# Mutating a minibinder against a cyanobacterial DUF2605 protein

The target is a DUF2605 domain-containing protein from Cyanophyceae, possibly a single domain of it: MNHQADHTELLRTILKPLLEDFLYWFGRAKSLLENHDMPTLDTAEQADLLARIIGAHQEVMAAKTLFASLGEQVAVDLSVVNQWHQLVAECWTVSIAYHRSQDSTL

The starting design is a 93-residue minibinder: MLEEELKELIREIRRIEELFEDLLDGDEIENYERGEMIGRARERIKEGRKIIEEEFEKGPISPRLVIAAEYALLSLAHAYQMVKIVREEKKKK

A model of the two together, with the target as the first chain:
């Protein structure tokens, strides 16, 4: 395999685990928000965040399927990836506050 | 043009790797909430950056190599942001 073919493989090596990480983080966040009240959010804010997580999770699943279907040659728009990153950051901020509230007893 | 863009991306990835090391200051990333996933992602990007540098030195440079570097940069910057958030929250305890 020459170096030109390795660039396709290199893209796969970076992008595929990135998409899988998004699925993991969004899946964990979805479960958390479905089962617990977040201390930093009111009911409407939590419902909105959960809806955005569900939508993003579906987008990542679709992107992963498309990437696999097209021989792992198609890149996801970087602006979309950045939006997913920002949503994960929101989820983490909320999750950390929740876990701190559970740990504050000791 | 691709060469100049890739050179800048590699430089930025390396800069964030250094900032990441400074942020941790010897702490194990696995000690942070969800740190195992961040640690694995960080190591994957370090490995990817090394390969990107090898391909940059060998040439020729393809658009896919540049795109791979862009994803690596975004992913590493995100992981860094995540550790910053976790570390700042731990300081409040």
């Amino acid at each position: 395999m020459n170096h030109q073919a390795d660039h396709t493989e290199l893209l796969r090596t970076i992008l595929k685990p990135l998409l899988e990480d998004f699925l993991y983080w969004f899946g964990r966040a979805k479960s958390l928000l479905e089962n617990h009240d977040m201390p930093t959010l009111d009911t409407a804010e939590q419902a909105d965040l959960l809806a955005r997580i569900i939508g993003a999770h579906q987008e990542v699943m679709a992107a992963k399927t498309l990437f696999a279907s097209l021989g792992e040659q198609v890149a996801v728009d970087l602006s979309v990836v950045n939006q997913w990153h920002q949503l994960v950051a929101e989820c983490w901020t909320v999750s950390i506050a929740y876990h701190r509230s559970q740990d504050s007893t000791l | 043009m691709l060469e100049e863009e890739l050179k800048e991306l590699i430089r930025e990835i390396r800069r964030i790797e250094e900032l990441f090391e400074d942020l941790l200051d010897g702490d194990e990333i696995e000690n942070y909430e969800r740190g195992e996933m961040i640690g694995r992602a960080r190591e994957r990007i370090k490995e990817g950056r090394k390969i990107i540098e090898e391909e940059f030195e060998k040439g020729p440079i393809s658009p896919r190599l540049v795109i791979a570097a862009e994803y690596a940069l975004l992913s590493l910057a995100h992981a860094y942001q995540m550790v910053k958030i976790v570390r700042e929250e731990k300081k409040k305890k």

The site is long and mostly helical. It runs from the target's H7, L10 and L11, past D21, to W25, W92 and R100, and the binder covers it with its second and third helices and nearby loops. All structures and outcomes here come from computation, not measurement. Each step mutates the running best and is compared with it.

## 1. E55K

E55K is expected to reduce affinity. On the binder's second helix, E55 packs against and hydrogen-bonds to the target's H3 and H7. Lysine leaves these for a salt bridge with target D6 and contact with L10, while the binder's distant R34 loses its hold on target W25, W92 and S95. The histidines may be better served by a hydrogen-bond acceptor, and the starting design remains the running best.

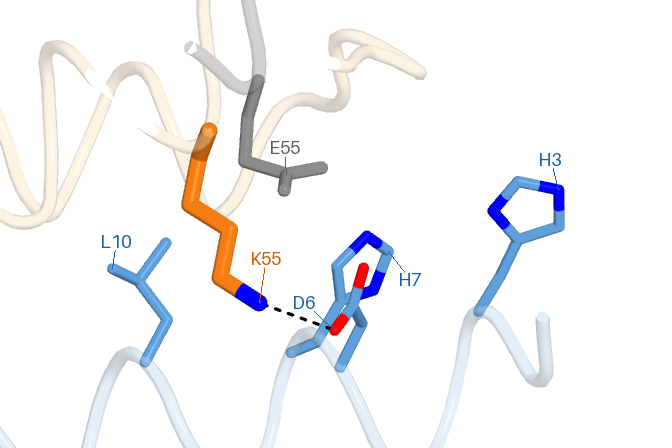
E55K near target H3, D6, H7 and L10, with the old side chain in gray, the new one in orange and target residues in blue. Throughout, dashed lines are the polar contacts of just the one model drawn; the text goes by what most predictions agree on, which may be fewer bonds.

## 2. E33P and R42Y

Together, E33P and R42Y are expected to enhance affinity. Binder loop residue E33 only grazes the target's W92, I96 and H99, and proline grazes just W92. Position 42, on the second helix, makes no lasting target contact before or after. Nearby, binder R34 gains packing against target R28, and binder M82 against target W25. Proline may stiffen the loop favorably, but neither mutation can be credited alone. Both are carried forward.

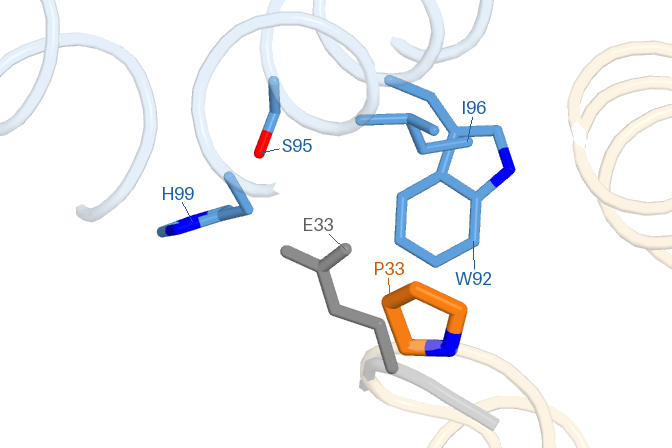
E33P beside target W92, S95, I96 and H99.

## 3. M82A and K92M

The predicted effect of M82A with K92M is strongly negative. M82, on the binder's third helix, lies against the target's W25, V88 and W92, whereas binder loop residue K92 only brushes target R100. The mutant cannot be placed on the target with confidence, so its contacts are unknown. Removing methionine's nonpolar bulk is a plausible cause, though K92M may contribute. The pair is dropped.

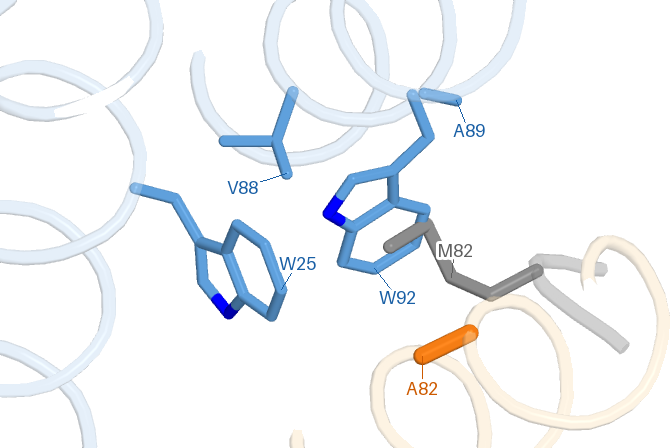
M82A among target W25, V88, A89 and W92.

## 4. S62T

S62T is expected to help. The serine, in the loop before the binder's third helix, hydrogen-bonds to the target's H7. Threonine preserves that bond and also packs against target D6 and H7. Its extra methyl group probably improves the fit without sacrificing the hydroxyl. T62 joins the running best.

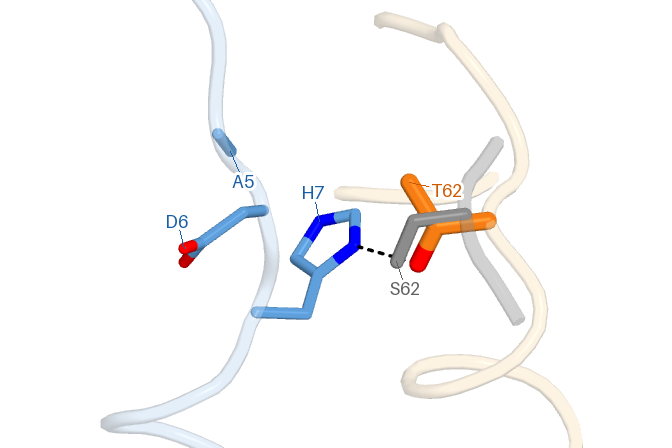
S62T beside target A5, D6 and H7.

## 5. I38Q

The I38Q variant is expected to be a much weaker binder. Isoleucine on the binder's second helix rests against the target's W92. Glutamine still reaches that ring, but binder R34 loses contact with target W25. So small a change in contacts hardly explains the loss; a polar amide may be costly in this aromatic patch. I38 stays.

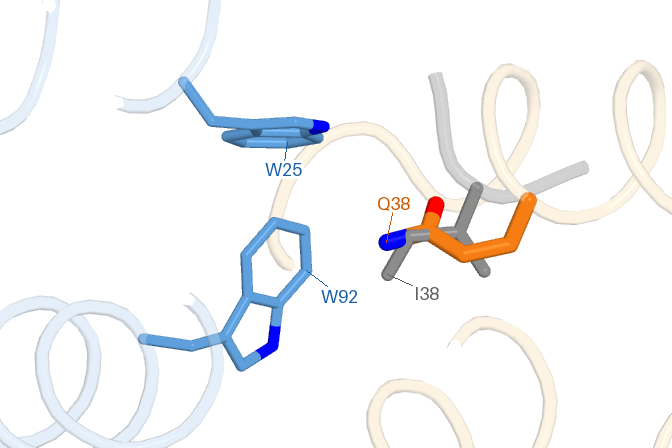
I38Q with target W25 and W92.

## 6. L74Y

L74Y is expected to hurt. From the binder's third helix, leucine packs against the target's V81, N82 and H85, while tyrosine merely skims target L78 and H85. The large, rigid ring apparently cannot settle where leucine does, and a new contact between binder V86 and target I96 does not compensate. Leucine is retained.

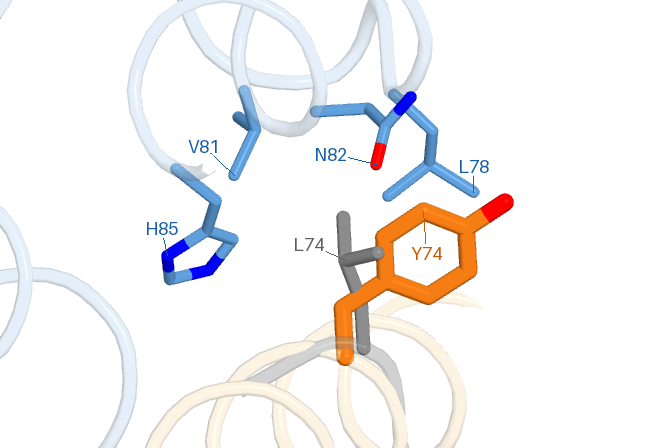
L74Y near target L78, V81, N82 and H85.

## 7. R34M and R44N

Combining R34M with R44N is expected to reduce affinity. In the binder's loop, methionine keeps arginine's packing against target W25 and R28 and removes a positive charge close to R28. On the second helix, asparagine keeps contact with target P17 but loses R44's salt bridge to target D21. That lost bridge is the likelier cost, although the mutations are not tested separately. Neither is kept.

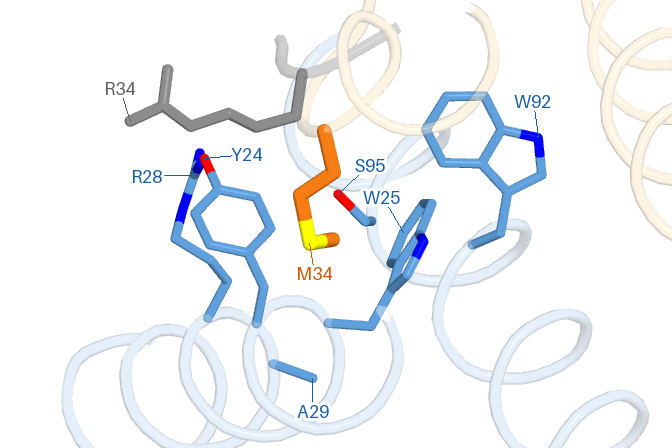
R34M among target Y24, W25, R28 and W92.

## 8. I85L

For I85L, the predicted effect is strongly negative. I85, on the binder's third helix, contacts the target's A89 and W92, and leucine retains only W92. The two side chains are equal in size and similarly hydrophobic, so shape probably matters: isoleucine branches nearer the backbone and may fit better beside the small alanine. The running best is unchanged.

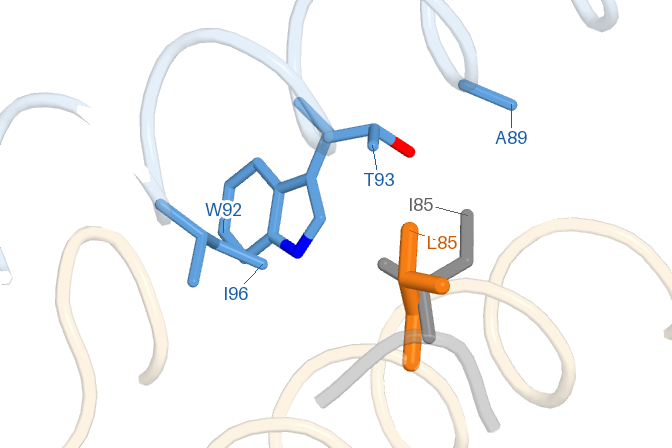
I85L against target A89, W92, T93 and I96.

## 9. I51W and I85L

Pairing I51W with I85L is expected to hurt. Binder L85 again touches target W92 but not A89. On the binder's second helix, tryptophan extends I51's contact with target L10 to E9 and T13. The loss is smaller than with I85L alone, suggesting that the broader ring recovers some ground, but I51W is not tried by itself. Both mutations are discarded.

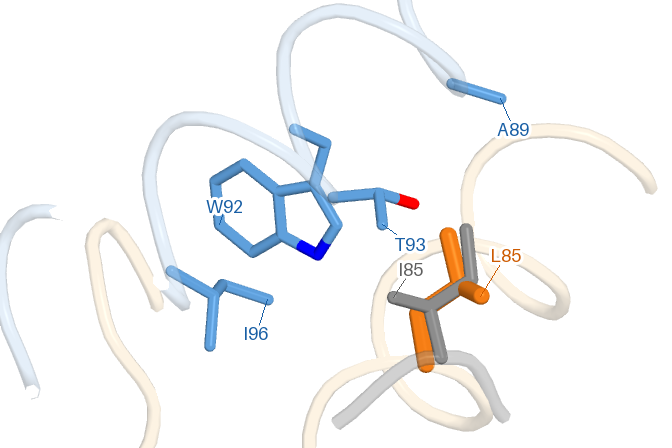
I85L, here in the double mutant, with target A89, W92, T93 and I96.

## 10. H78N

H78N is expected to enhance affinity. Both histidine and asparagine, on the binder's third helix, pack against the target's H85, so the local contacts do not explain the gain. Elsewhere, binder P33 and I85 reach target I96 and binder I38 reaches target W25, while binder L74 leaves target H85. The smaller side chain may let the surrounding surfaces settle more closely. N78 enters the running best.

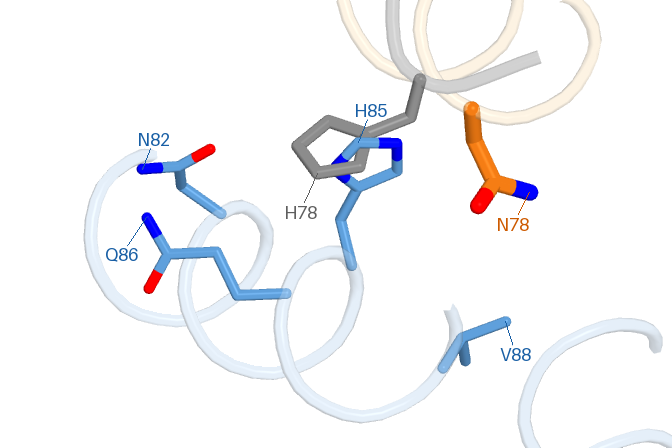
H78N near target N82, H85, Q86 and V88.

## 11. E89W and K92Y

With E89W and K92Y, the design is expected to be a far weaker binder. E89, late in the binder's third helix, packs against target I96, A97 and R100 and forms a salt bridge with R100. Tryptophan keeps the packing but cannot supply the charge. Tyrosine at binder position 92 has no stable target contact, losing K92's backbone hydrogen bond with R100. Stripping R100 of these polar partners may explain the result, though the blame cannot be divided. The pair is rejected.

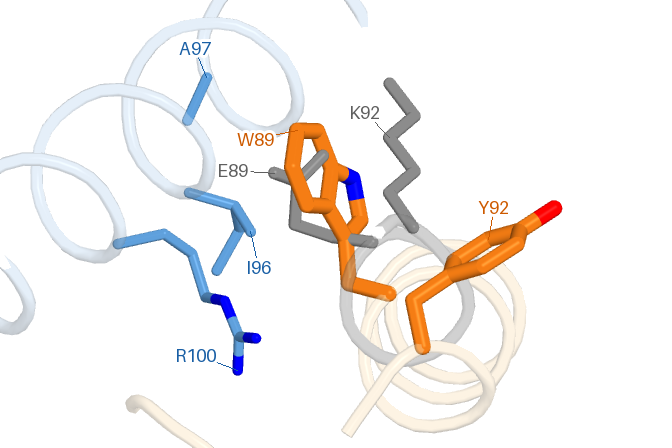
E89W and K92Y with target I96, A97 and R100.

## 12. E89D

E89D is expected to leave affinity about the same. The shorter acid loses contact with the target's A97 but keeps I96 and the salt bridge to R100. Binder K92 again loses its backbone hydrogen bond with R100, so that bond appears dispensable, and charge at position 89 seems more important than length. The running best keeps E89.

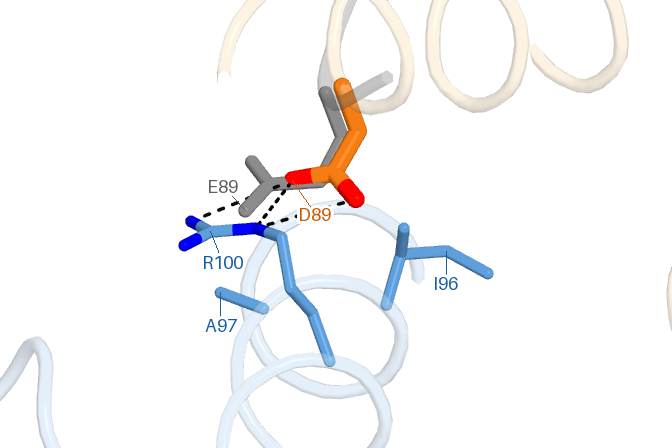
E89D beside target I96, A97 and R100.

## 13. R34D and L74Q

The predicted effect of R34D with L74Q is roughly neutral. At binder position 34, aspartate turns a like-charge approach to target R28 into a salt bridge, while still engaging target Y24, W25 and W92. Binder Q74 trades leucine's packing on target L78 for a hydrogen bond to its backbone and contact with target N82. Either both mutations are tolerated or their effects cancel. Neither is carried forward.

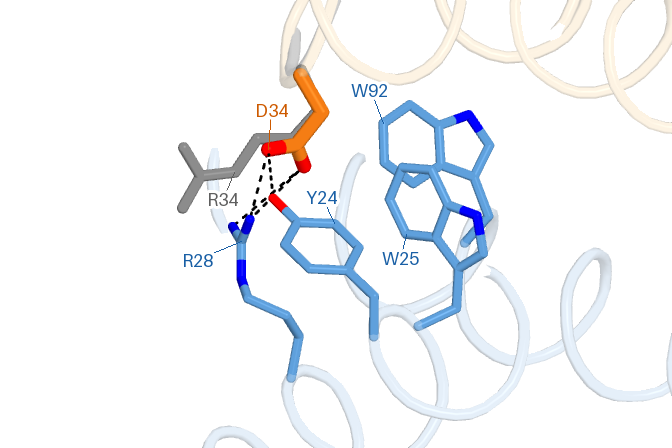
R34D among target Y24, W25, R28 and W92.

## 14. S75E

S75E is expected to make little difference. Serine on the binder's third helix scarcely reaches the target's L18. Glutamate packs against it, but also brings a negative charge close to target D21. Better packing and repulsion may offset each other, and S75 remains.

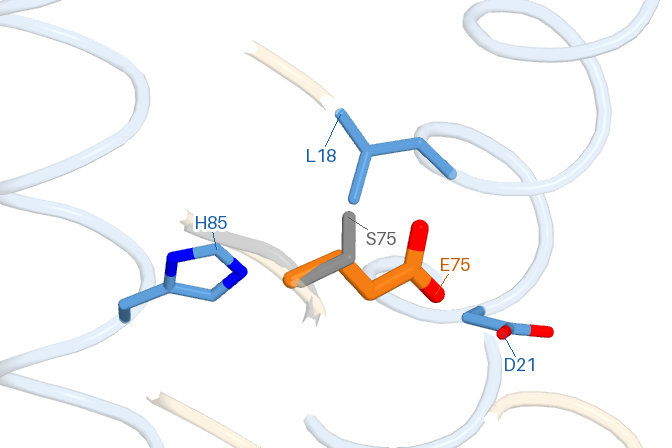
S75E near target L18, D21 and H85.

## 15. S75G and M82F

S75G together with M82F is expected to reduce affinity. Binder G75, like serine, only grazes target L18. Binder F82 keeps target W25 and W92 but loses V88 and a backbone hydrogen bond with W92, and the binder's P33 and R34 also lose contact with that tryptophan. The rigid ring may fit less well than flexible methionine, or glycine may destabilize the helix. Both are dropped.

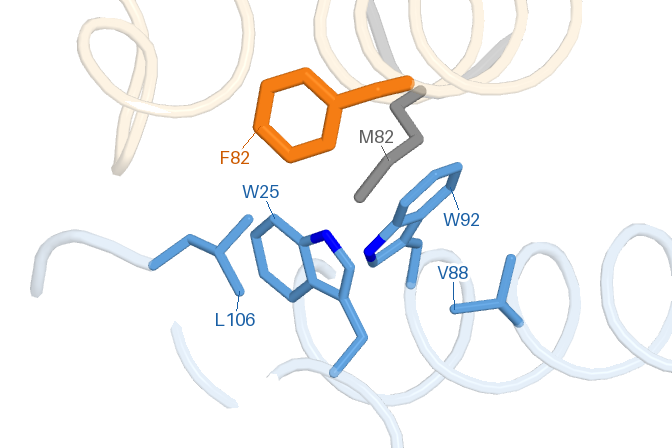
M82F with target W25, V88, W92 and L106.

## 16. R64V

No appreciable change in affinity is predicted for R64V. Near the start of the binder's third helix, arginine packs against target D6, H7, T8 and L11, forms a salt bridge with D6, and hydrogen-bonds to T8 and the backbone of Q73. Valine keeps only the packing on H7 and L11. The lost polar contacts apparently add little, perhaps because water competes for them. The running best retains R64.

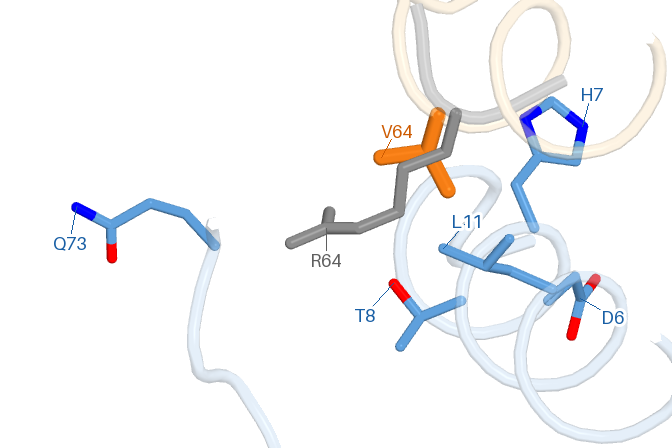
R64V among target D6, H7, T8, L11 and Q73.

## The final design and what the target favors

The overall best, reached at step 10, carries E33P, R42Y, S62T and H78N: MLEEELKELIREIRRIEELFEDLLDGDEIENYPRGEMIGRAYERIKEGRKIIEEEFEKGPITPRLVIAAEYALLSLANAYQMVKIVREEKKKK

Its modelled interface is confident, and it is expected to be a much stronger binder than the starting design.

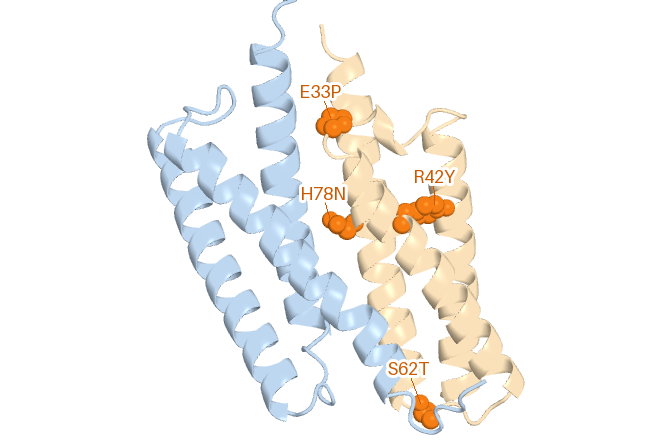
The final complex, with the target in pale blue, the binder in pale orange and side chains that differ from the start as orange spheres.

The predictions favor closely fitted nonpolar side chains around the target's W25 and W92: isoleucine at binder positions 38 and 85, and probably methionine at 82. Binder M37 also contacts this patch, and Y71 spans the target's L11, I14, L15 and L18, although neither is tested. Toward the target's H85, asparagine is preferred to histidine at binder position 78, and leucine to tyrosine at 74.

Beside the target's H7, the predictions favor glutamate at binder position 55 and threonine at 62. Less directly, they support an acid at 89 facing target R100 and arginine at 44 facing target D21. Binder P33 and Y42 are supported only as a pair, while positions 64 and 75, and perhaps 34, tolerate quite different side chains.

The changes to avoid are a polar amide at binder position 38, altered branching at 85, a bulky ring at 74 and charge reversal at 55. Replacing M82 or removing the charge at 44 or 89 also looks risky, though that evidence comes only from paired mutations.